The target is a bacterial glutaredoxin domain-containing protein.

Target sequence: MEFLLFTYPNCPKCEELKKYLKETNFEGQECSLVLKESKIKIREFLKFIKRDDKGAVIIPTLILQEDGQAVAVLNNREELEDWLRSRA

Starting nanobody (VHH), numbered sequentially along the chain: QVQLQESGGGLVQAGGSLKLSCTASGLTSNLLLMGWFRQIARKKREFVASINGFSGKTNYLDSVKGRFIISRDDAKNTLYLQMNSLKPEDTAVYYCAAANNVLSRTDVRSYDYWGQGTQVTVSS

Backbone model:
Amino acid sequence: MEFLLFTYPNCPKCEELKKYLKETNFEGQECSLVLKESKIKIREFLKFIKRDDKGAVIIPTLILQEDGQAVAVLNNREELEDWLRSRA
Amino acid sequence: QVQLQESGGGLVQAGGSLKLSCTASGLTSNLLLMGWFRQIARKKREFVASINGFSGKTNYLDSVKGRFIISRDDAKNTLYLQMNSLKPEDTAVYYCAAANNVLSRTDVRSYDYWGQGTQVTVSS
Repeated sequence: MEFLLFTYPNCPKCEELKKYLKETNFEGQECSLVLKESKIKIREFLKFIKRDDKGAVIIPTLILQEDGQAVAVLNNREELEDWLRSRA
Repeated sequence: QVQLQESGGGLVQAGGSLKLSCTASGLTSNLLLMGWFRQIARKKREFVASINGFSGKTNYLDSVKGRFIISRDDAKNTLYLQMNSLKPEDTAVYYCAAANNVLSRTDVRSYDYWGQGTQVTVSS
């Protein structure tokens, strides 16, 4: 299981999800959206990413991949816990 | 309120072909998993085919592999099932199904949204 975690600085929900991911055996990377390469990378997933009432991308966004396939788009720790439980 | 609507079912002779369509509406984001299930009379729904919304990778029930082709048109939010070399054993109600995230590709309980079904009848 591989992940891409899209974040911004000063994001408590991002830090909570990062801390939880360290307790897993998942491999992956944080993609801070202040970086150009992260802004380019997120474009691959924009059709699947959730947006708030104002149309802004919800952050954090966690993309889980299995054998090069996106299998989940999640926005917080609770969603990740639920998804992991449902797969067990 | 995602809604799925199937069409394209009907009566066909063995060896014939049909193409099923499923149009999705009410989407707030694209779905990562779409698939087809079928229900033979008095039996549980069984997996037929799935496609990953991001990668396009497909999976098939062994008995339809090589005869059925799942595909999608993102611009139309439409899922297809091309059914070739049809057999009487393929007679069933065919259901379109989808999920936001992938749990299991083959388990009916892992799909969040369902169409009402379309009848396919294959005569000998």

All structures and changes in binding described here come from computation, and none has been measured.

Per the model, the first swap, L32R in CDR1, probably lowers affinity for the target by a wide margin. In the parent sequence, initially the starting nanobody, Leu32 rests against the target's helical Phe48 and its strand residues Ala70, Val71 and Ala72. The arginine variant cannot be placed reliably on the target, so its contacts are unknown. A long, charged side chain is presumably a poor fit for this nonpolar patch, and Leu32 stays.

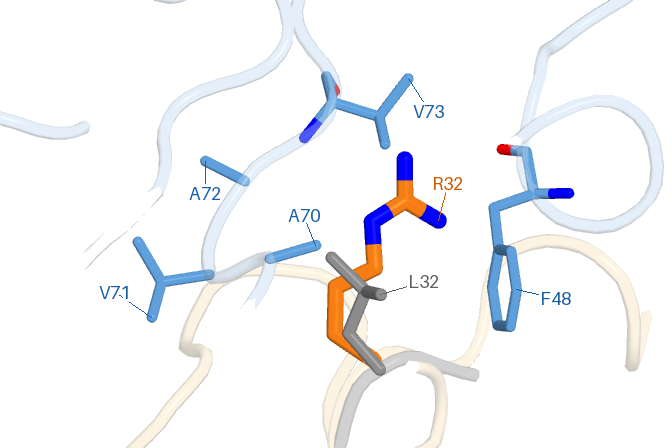
L32R laid onto the parent's pose near target Phe48 and Ala70 to Val73, with the old side chain in gray, the new one in orange and target residues in blue. Throughout, dashed lines are the polar contacts of just the one model drawn; the text counts only contacts that most of the models share.

Applied to the parent sequence, K57S in CDR2 is predicted to be roughly binding-neutral. Lys57 lies against the target's Gln69. Serine keeps that contact and adds a hydrogen bond to it, as does the binder's Ser55, while the binder's Arg105 is no longer close to the like-charged target Arg87. These apparent gains bring no clear benefit, perhaps because water competes for the same polar groups. The swap is not kept.

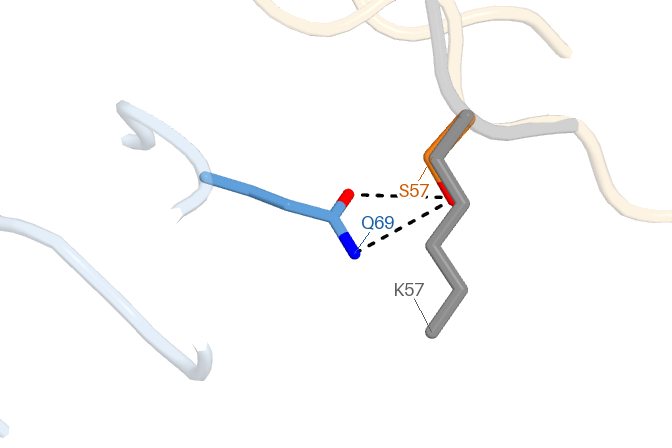
K57S beside target Gln69.

Here K57T, together with R105V in CDR3, keeps computed binding about steady. Threonine touches the target's Gln69 as lysine does. Valine removes the positive charge near target Arg87 but finds no lasting contact of its own. Neither long, basic side chain appears essential at this stage, and the parent sequence is unchanged.

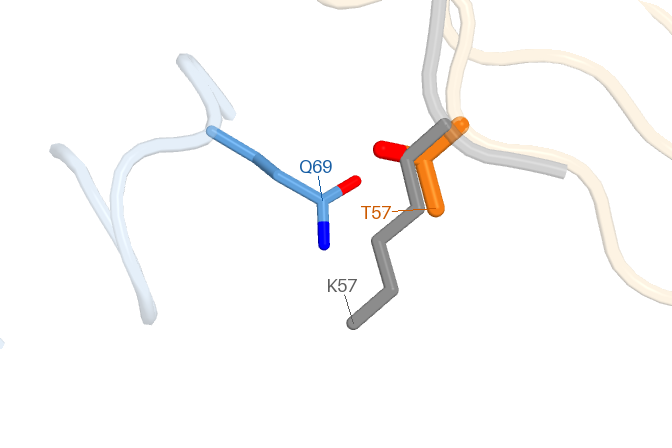
K57T beside target Gln69.

In the next step, the model suggests that N101E in CDR3 lowers affinity. Asn101 sits against the target's Ala72 and hydrogen-bonds to the backbone of Val73. Glutamate touches Ala72 and Trp83 but loses the hydrogen bond. An asparagine amide can donate a hydrogen bond, whereas a carboxylate only accepts, which may explain the loss at this strand. Asn101 is retained.

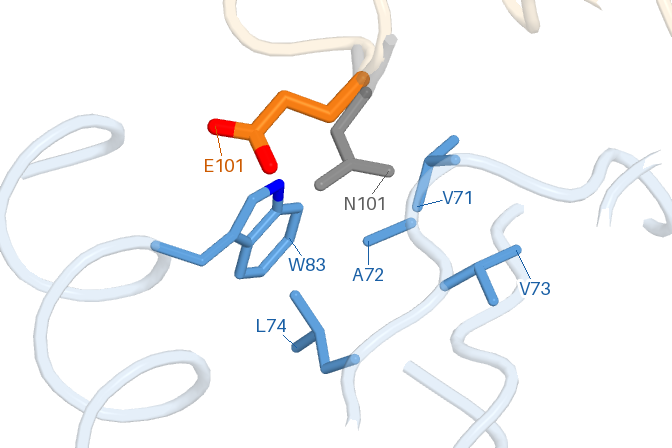
N101E with target Val71 to Leu74 and Trp83.

Made on the same parent sequence, N52S in CDR2 disfavors binding in the prediction. Asn52 hydrogen-bonds to the backbone of the target's Ala70, but the shorter serine gives up that bond and only grazes Gln69. The binder's Phe54 and Ser55 gain a contact and a hydrogen bond, respectively, with Gln69, and its Arg105 is again clear of target Arg87. These changes seem not to compensate for the lost link to the strand, and the swap is dropped.

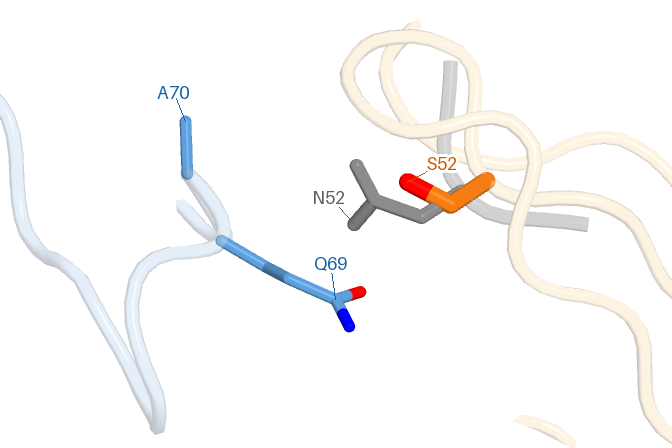
N52S with target Gln69 and Ala70.

Here N101R sharply lowers predicted binding. The parent's asparagine meets the target at Ala72 and the Val73 backbone, whereas the arginine variant yields no dependable model of the complex. Arginine can donate hydrogen bonds, so donor ability alone is apparently insufficient. With the glutamate result, this suggests that the site prefers a short, neutral side chain, and Asn101 stays.

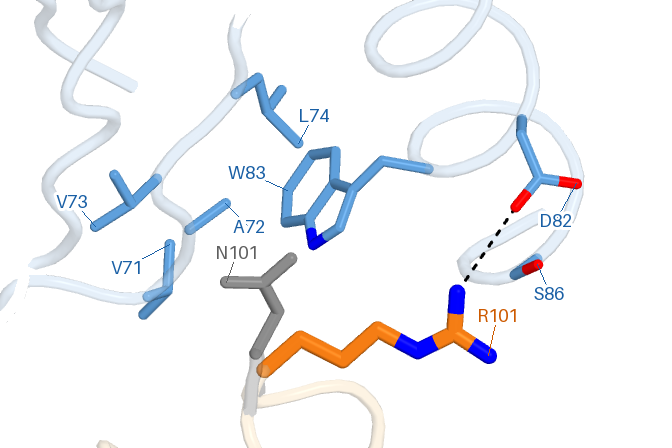
N101R with target Val71 to Leu74, Asp82, Trp83 and Ser86.

Per the model, N30M in CDR1 probably has little effect on affinity. Asparagine and methionine both lie against the target's Lys47 and Phe48, and both allow a main-chain hydrogen bond with Lys47. Such a bond needs no particular side chain, which may account for the tolerance. The binder's Arg105 also loses its proximity to target Arg87, again without clear benefit. The swap is not carried forward.

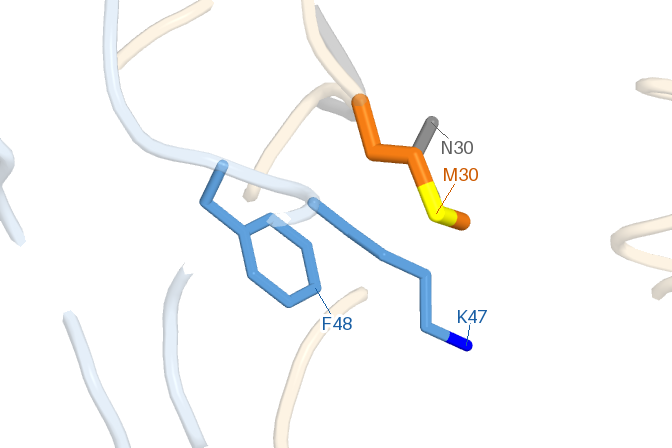
N30M with target Lys47 and Phe48.

Applied together to the parent sequence, S29N in CDR1 and S55D in CDR2 are predicted to favor binding. Asn29 touches the target's Phe48 just as serine does. Asp55 keeps serine's contact with target Gln69 and adds a hydrogen bond, a natural pairing of carboxylate and amide. The binder's Asn52 now touches and hydrogen-bonds to Gln69 as well, and Phe54 leans against it, while Lys57 loses contact. The rearrangement around Gln69 is a plausible source of the gain, but neither swap is tested alone, so the credit cannot be assigned. Both enter the parent sequence.

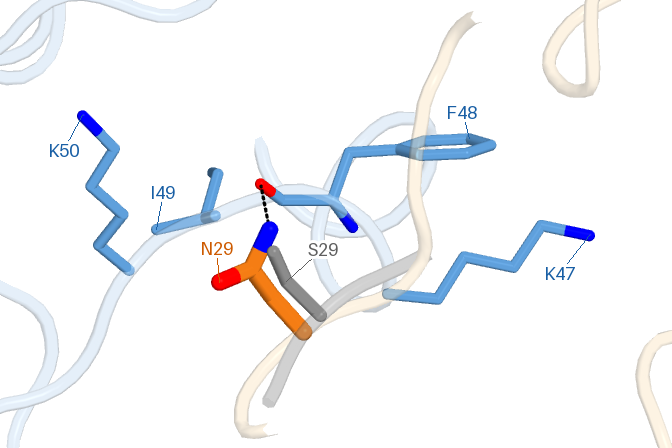
S29N with target Lys47, Phe48, Ile49 and Lys50.

Here L31S in CDR1 greatly lowers modelled binding. Leu31 only brushes the target's Phe48, yet the serine variant has no trustworthy placement on the target. The contacts do not explain so large an effect. The leucine may support the shape of the loop that presents its neighbors, and it is kept.

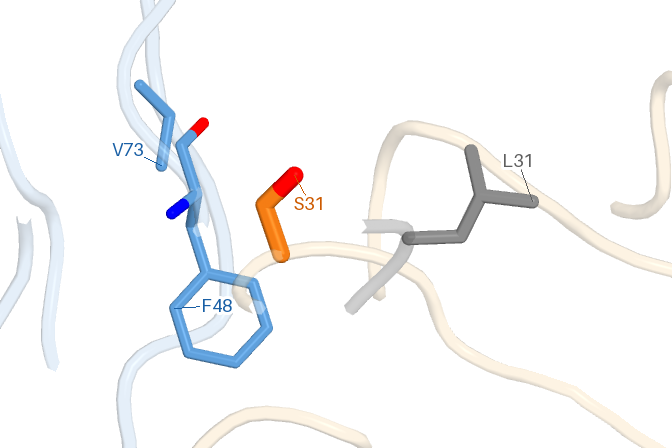
L31S laid onto the parent's pose near target Phe48 and Val73.

According to the model, L103W in CDR3 probably lowers affinity substantially. Leu103 lies along Trp83, Ser86 and Arg87 of the target's C-terminal helix, and its backbone hydrogen-bonds to Arg87. Tryptophan touches the same residues but loses the backbone bond, and in CDR2 the bond from Asn52 to target Gln69 also disappears. The broad, rigid ring may displace the loop enough to disturb the fit elsewhere. The parent sequence keeps its leucine.

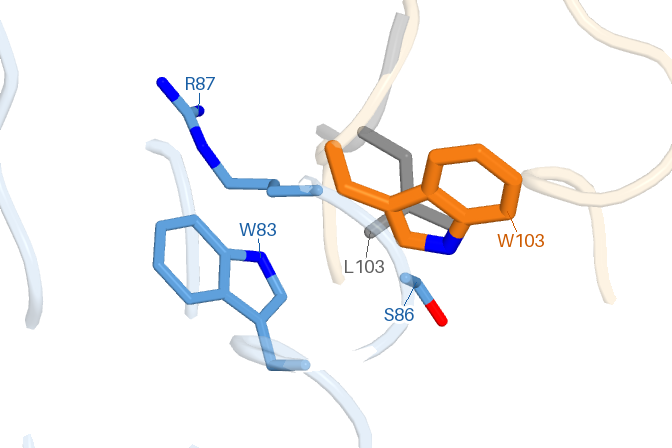
L103W with target Trp83, Ser86 and Arg87.

At the same position, L103D is computed to strongly disfavor binding. Nothing can be said with confidence about where this variant sits, even though nearby target Arg87 might seem an inviting partner for an acid. Aspartate is short and costly to strip of water, and it probably cannot replace the nonpolar surface that leucine lays against the helix. This swap is also set aside.

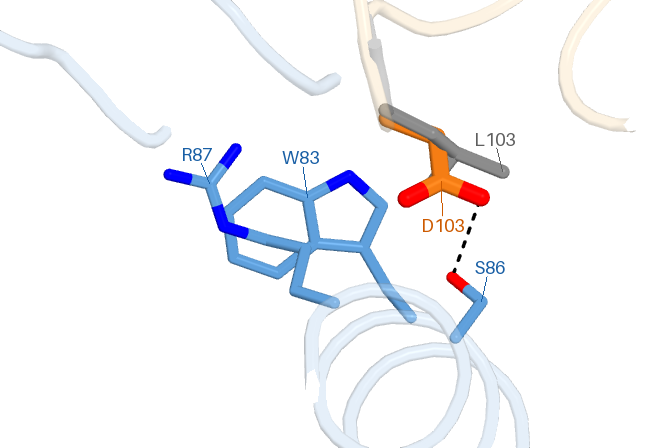
L103D with target Trp83, Ser86 and Arg87.

Here N29M lowers predicted binding by a large amount. Asn29 touches the target's Phe48, and methionine might be expected to suit an aromatic neighbor, but the variant's position on the target is left uncertain. Serine and asparagine are both accommodated here, so a small, polar residue may suit the loop better than a long, nonpolar one. Asn29 remains.

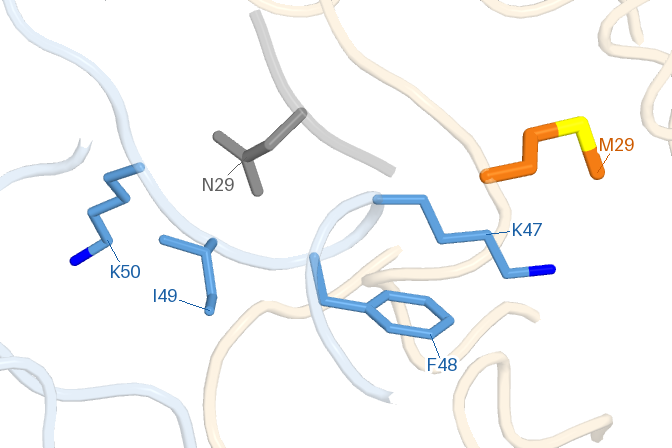
N29M laid onto the parent's pose near target Lys47, Phe48, Ile49 and Lys50.

Per the model, N30D probably boosts affinity for the target. Aspartate preserves asparagine's contacts with the target's Lys47 and Phe48, including the main-chain hydrogen bond, and adds a salt bridge with Lys47. The two side chains are nearly identical in shape, and uncharged methionine brings no gain at this position, so the added charge pair is the likely cause. Asp30 joins the parent sequence.

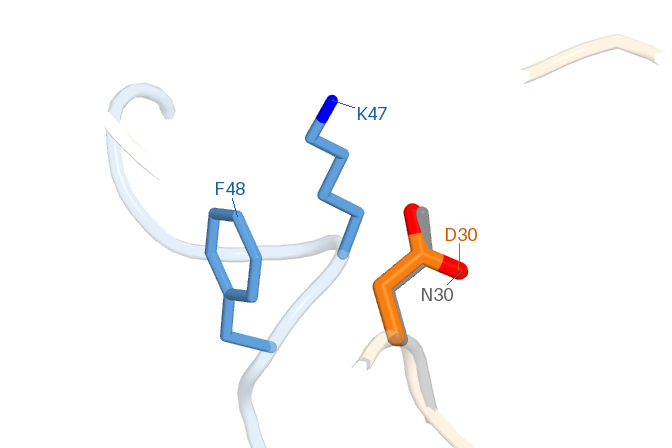
N30D with target Lys47 and Phe48.

Applied to this parent sequence, L103R is predicted to favor binding. Arginine gives up leucine's contact with the target's Trp83 but keeps those with Ser86 and Arg87, along with the backbone hydrogen bond to Arg87. The backbone of neighboring binder residue Val102 now bonds to Arg87 too. Charge pairing does not explain the gain, since Arg103 lies beside another arginine. More plausibly, its flexible aliphatic stem covers the helix and lets the loop backbone settle, in a way that bulky tryptophan and short aspartate do not. The swap is carried forward.

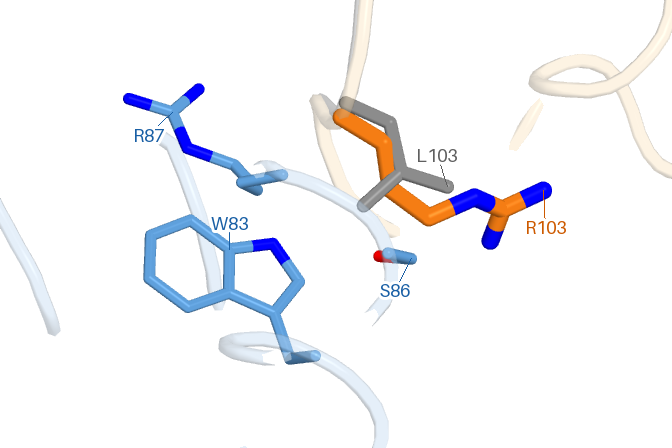
L103R with target Trp83, Ser86 and Arg87.

Here N52H and N101R, made together, markedly lower computed binding. His52 still touches the target's Gln69 and bonds to the Ala70 backbone, but lacks asparagine's hydrogen bond to Gln69. Arg101 loses the bond to the Val73 backbone, lies against Ala72, Leu74 and Trp83, and forms salt bridges with Glu79 and Asp82 while approaching the like-charged Lys50. Elsewhere on the binder, Asn29 gains a bond to the target's Phe48 backbone, but Leu32 and Phe54 both lose Ala70, and Phe54 also loses Gln69. The new salt bridges seem not to offset a looser fit along the strand. N101R alone fares badly on an earlier parent, while the share due to N52H is unknown. Neither is kept.

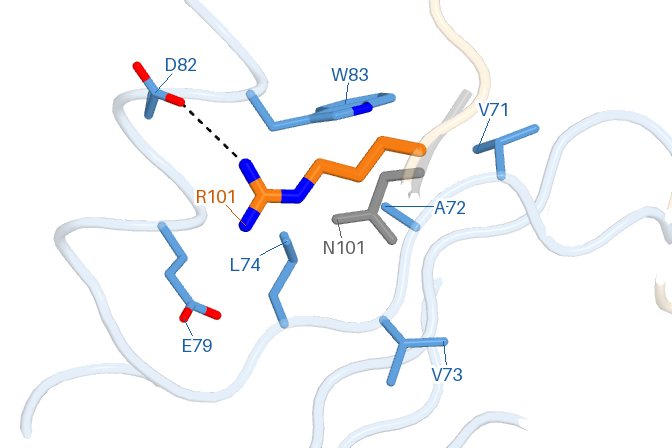
N101R with target Val71 to Leu74, Glu79, Asp82 and Trp83.

The model indicates that D30N combined with N101Q probably lowers affinity a great deal. Back at asparagine, position 30 touches only the target's Phe48, losing all contact with Lys47, including the salt bridge and main-chain bond. Gln101 keeps the Ala72 contact and the Val73 backbone bond, and additionally reaches Trp83. Reversing the favorable N30D likely accounts for part of the drop. The longer amide may contribute, but it is not tested separately. The parent sequence stands.

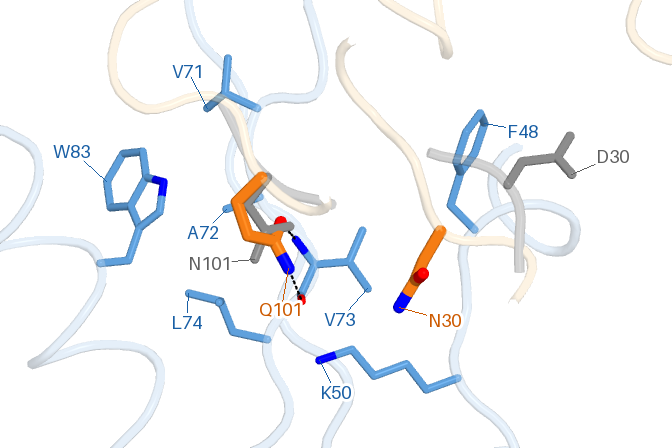
N101Q and D30N with target Phe48, Lys50, Val71 to Leu74 and Trp83.

The best design overall carries S29N, N30D, S55D and L103R, and is predicted to bind far better than the starting nanobody.

Final sequence: QVQLQESGGGLVQAGGSLKLSCTASGLTNDLLLMGWFRQIARKKREFVASINGFDGKTNYLDSVKGRFIISRDDAKNTLYLQMNSLKPEDTAVYYCAAANNVRSRTDVRSYDYWGQGTQVTVSS

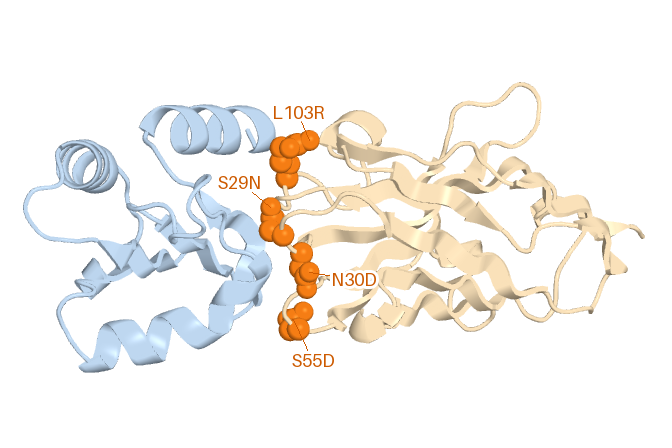
The whole final complex, with the target in pale blue, the binder in pale orange and the side chains that differ from the start as orange spheres.

In the confidently modelled final complex, the binder spans the target's Phe48 helix, the strand from Gln69 to Val73 and the C-terminal helix. The predictions favor nonpolar cover for the patch around Phe48 and Ala70, supplied by the binder's Leu32 and Phe54, with leucine retained at 31 and a small, polar residue at 29. Along the strand they favor asparagines at binder positions 52 and 101, bonded to the backbones of Ala70 and Val73, while Val102 pairs with the main chain of Val71.

Around this core, the predictions favor an acid at binder position 30 facing target Lys47, which also forms a salt bridge with framework Asp74. Target Gln69 takes hydrogen bonds from the binder's Asn52, Asp55 and Arg105, the last also pairing with target Glu66. Position 103 does best with a long, flexible side chain that leaves the CDR3 backbone bonded to target Arg87, whereas position 57 appears tolerant.

The predictions argue against arginine at binder position 32, either charge at 101, serine at 31 or 52, methionine at 29, and tryptophan or aspartate at 103. They favor added polar contacts when the nonpolar cover and the bonds to the target's backbone stay intact.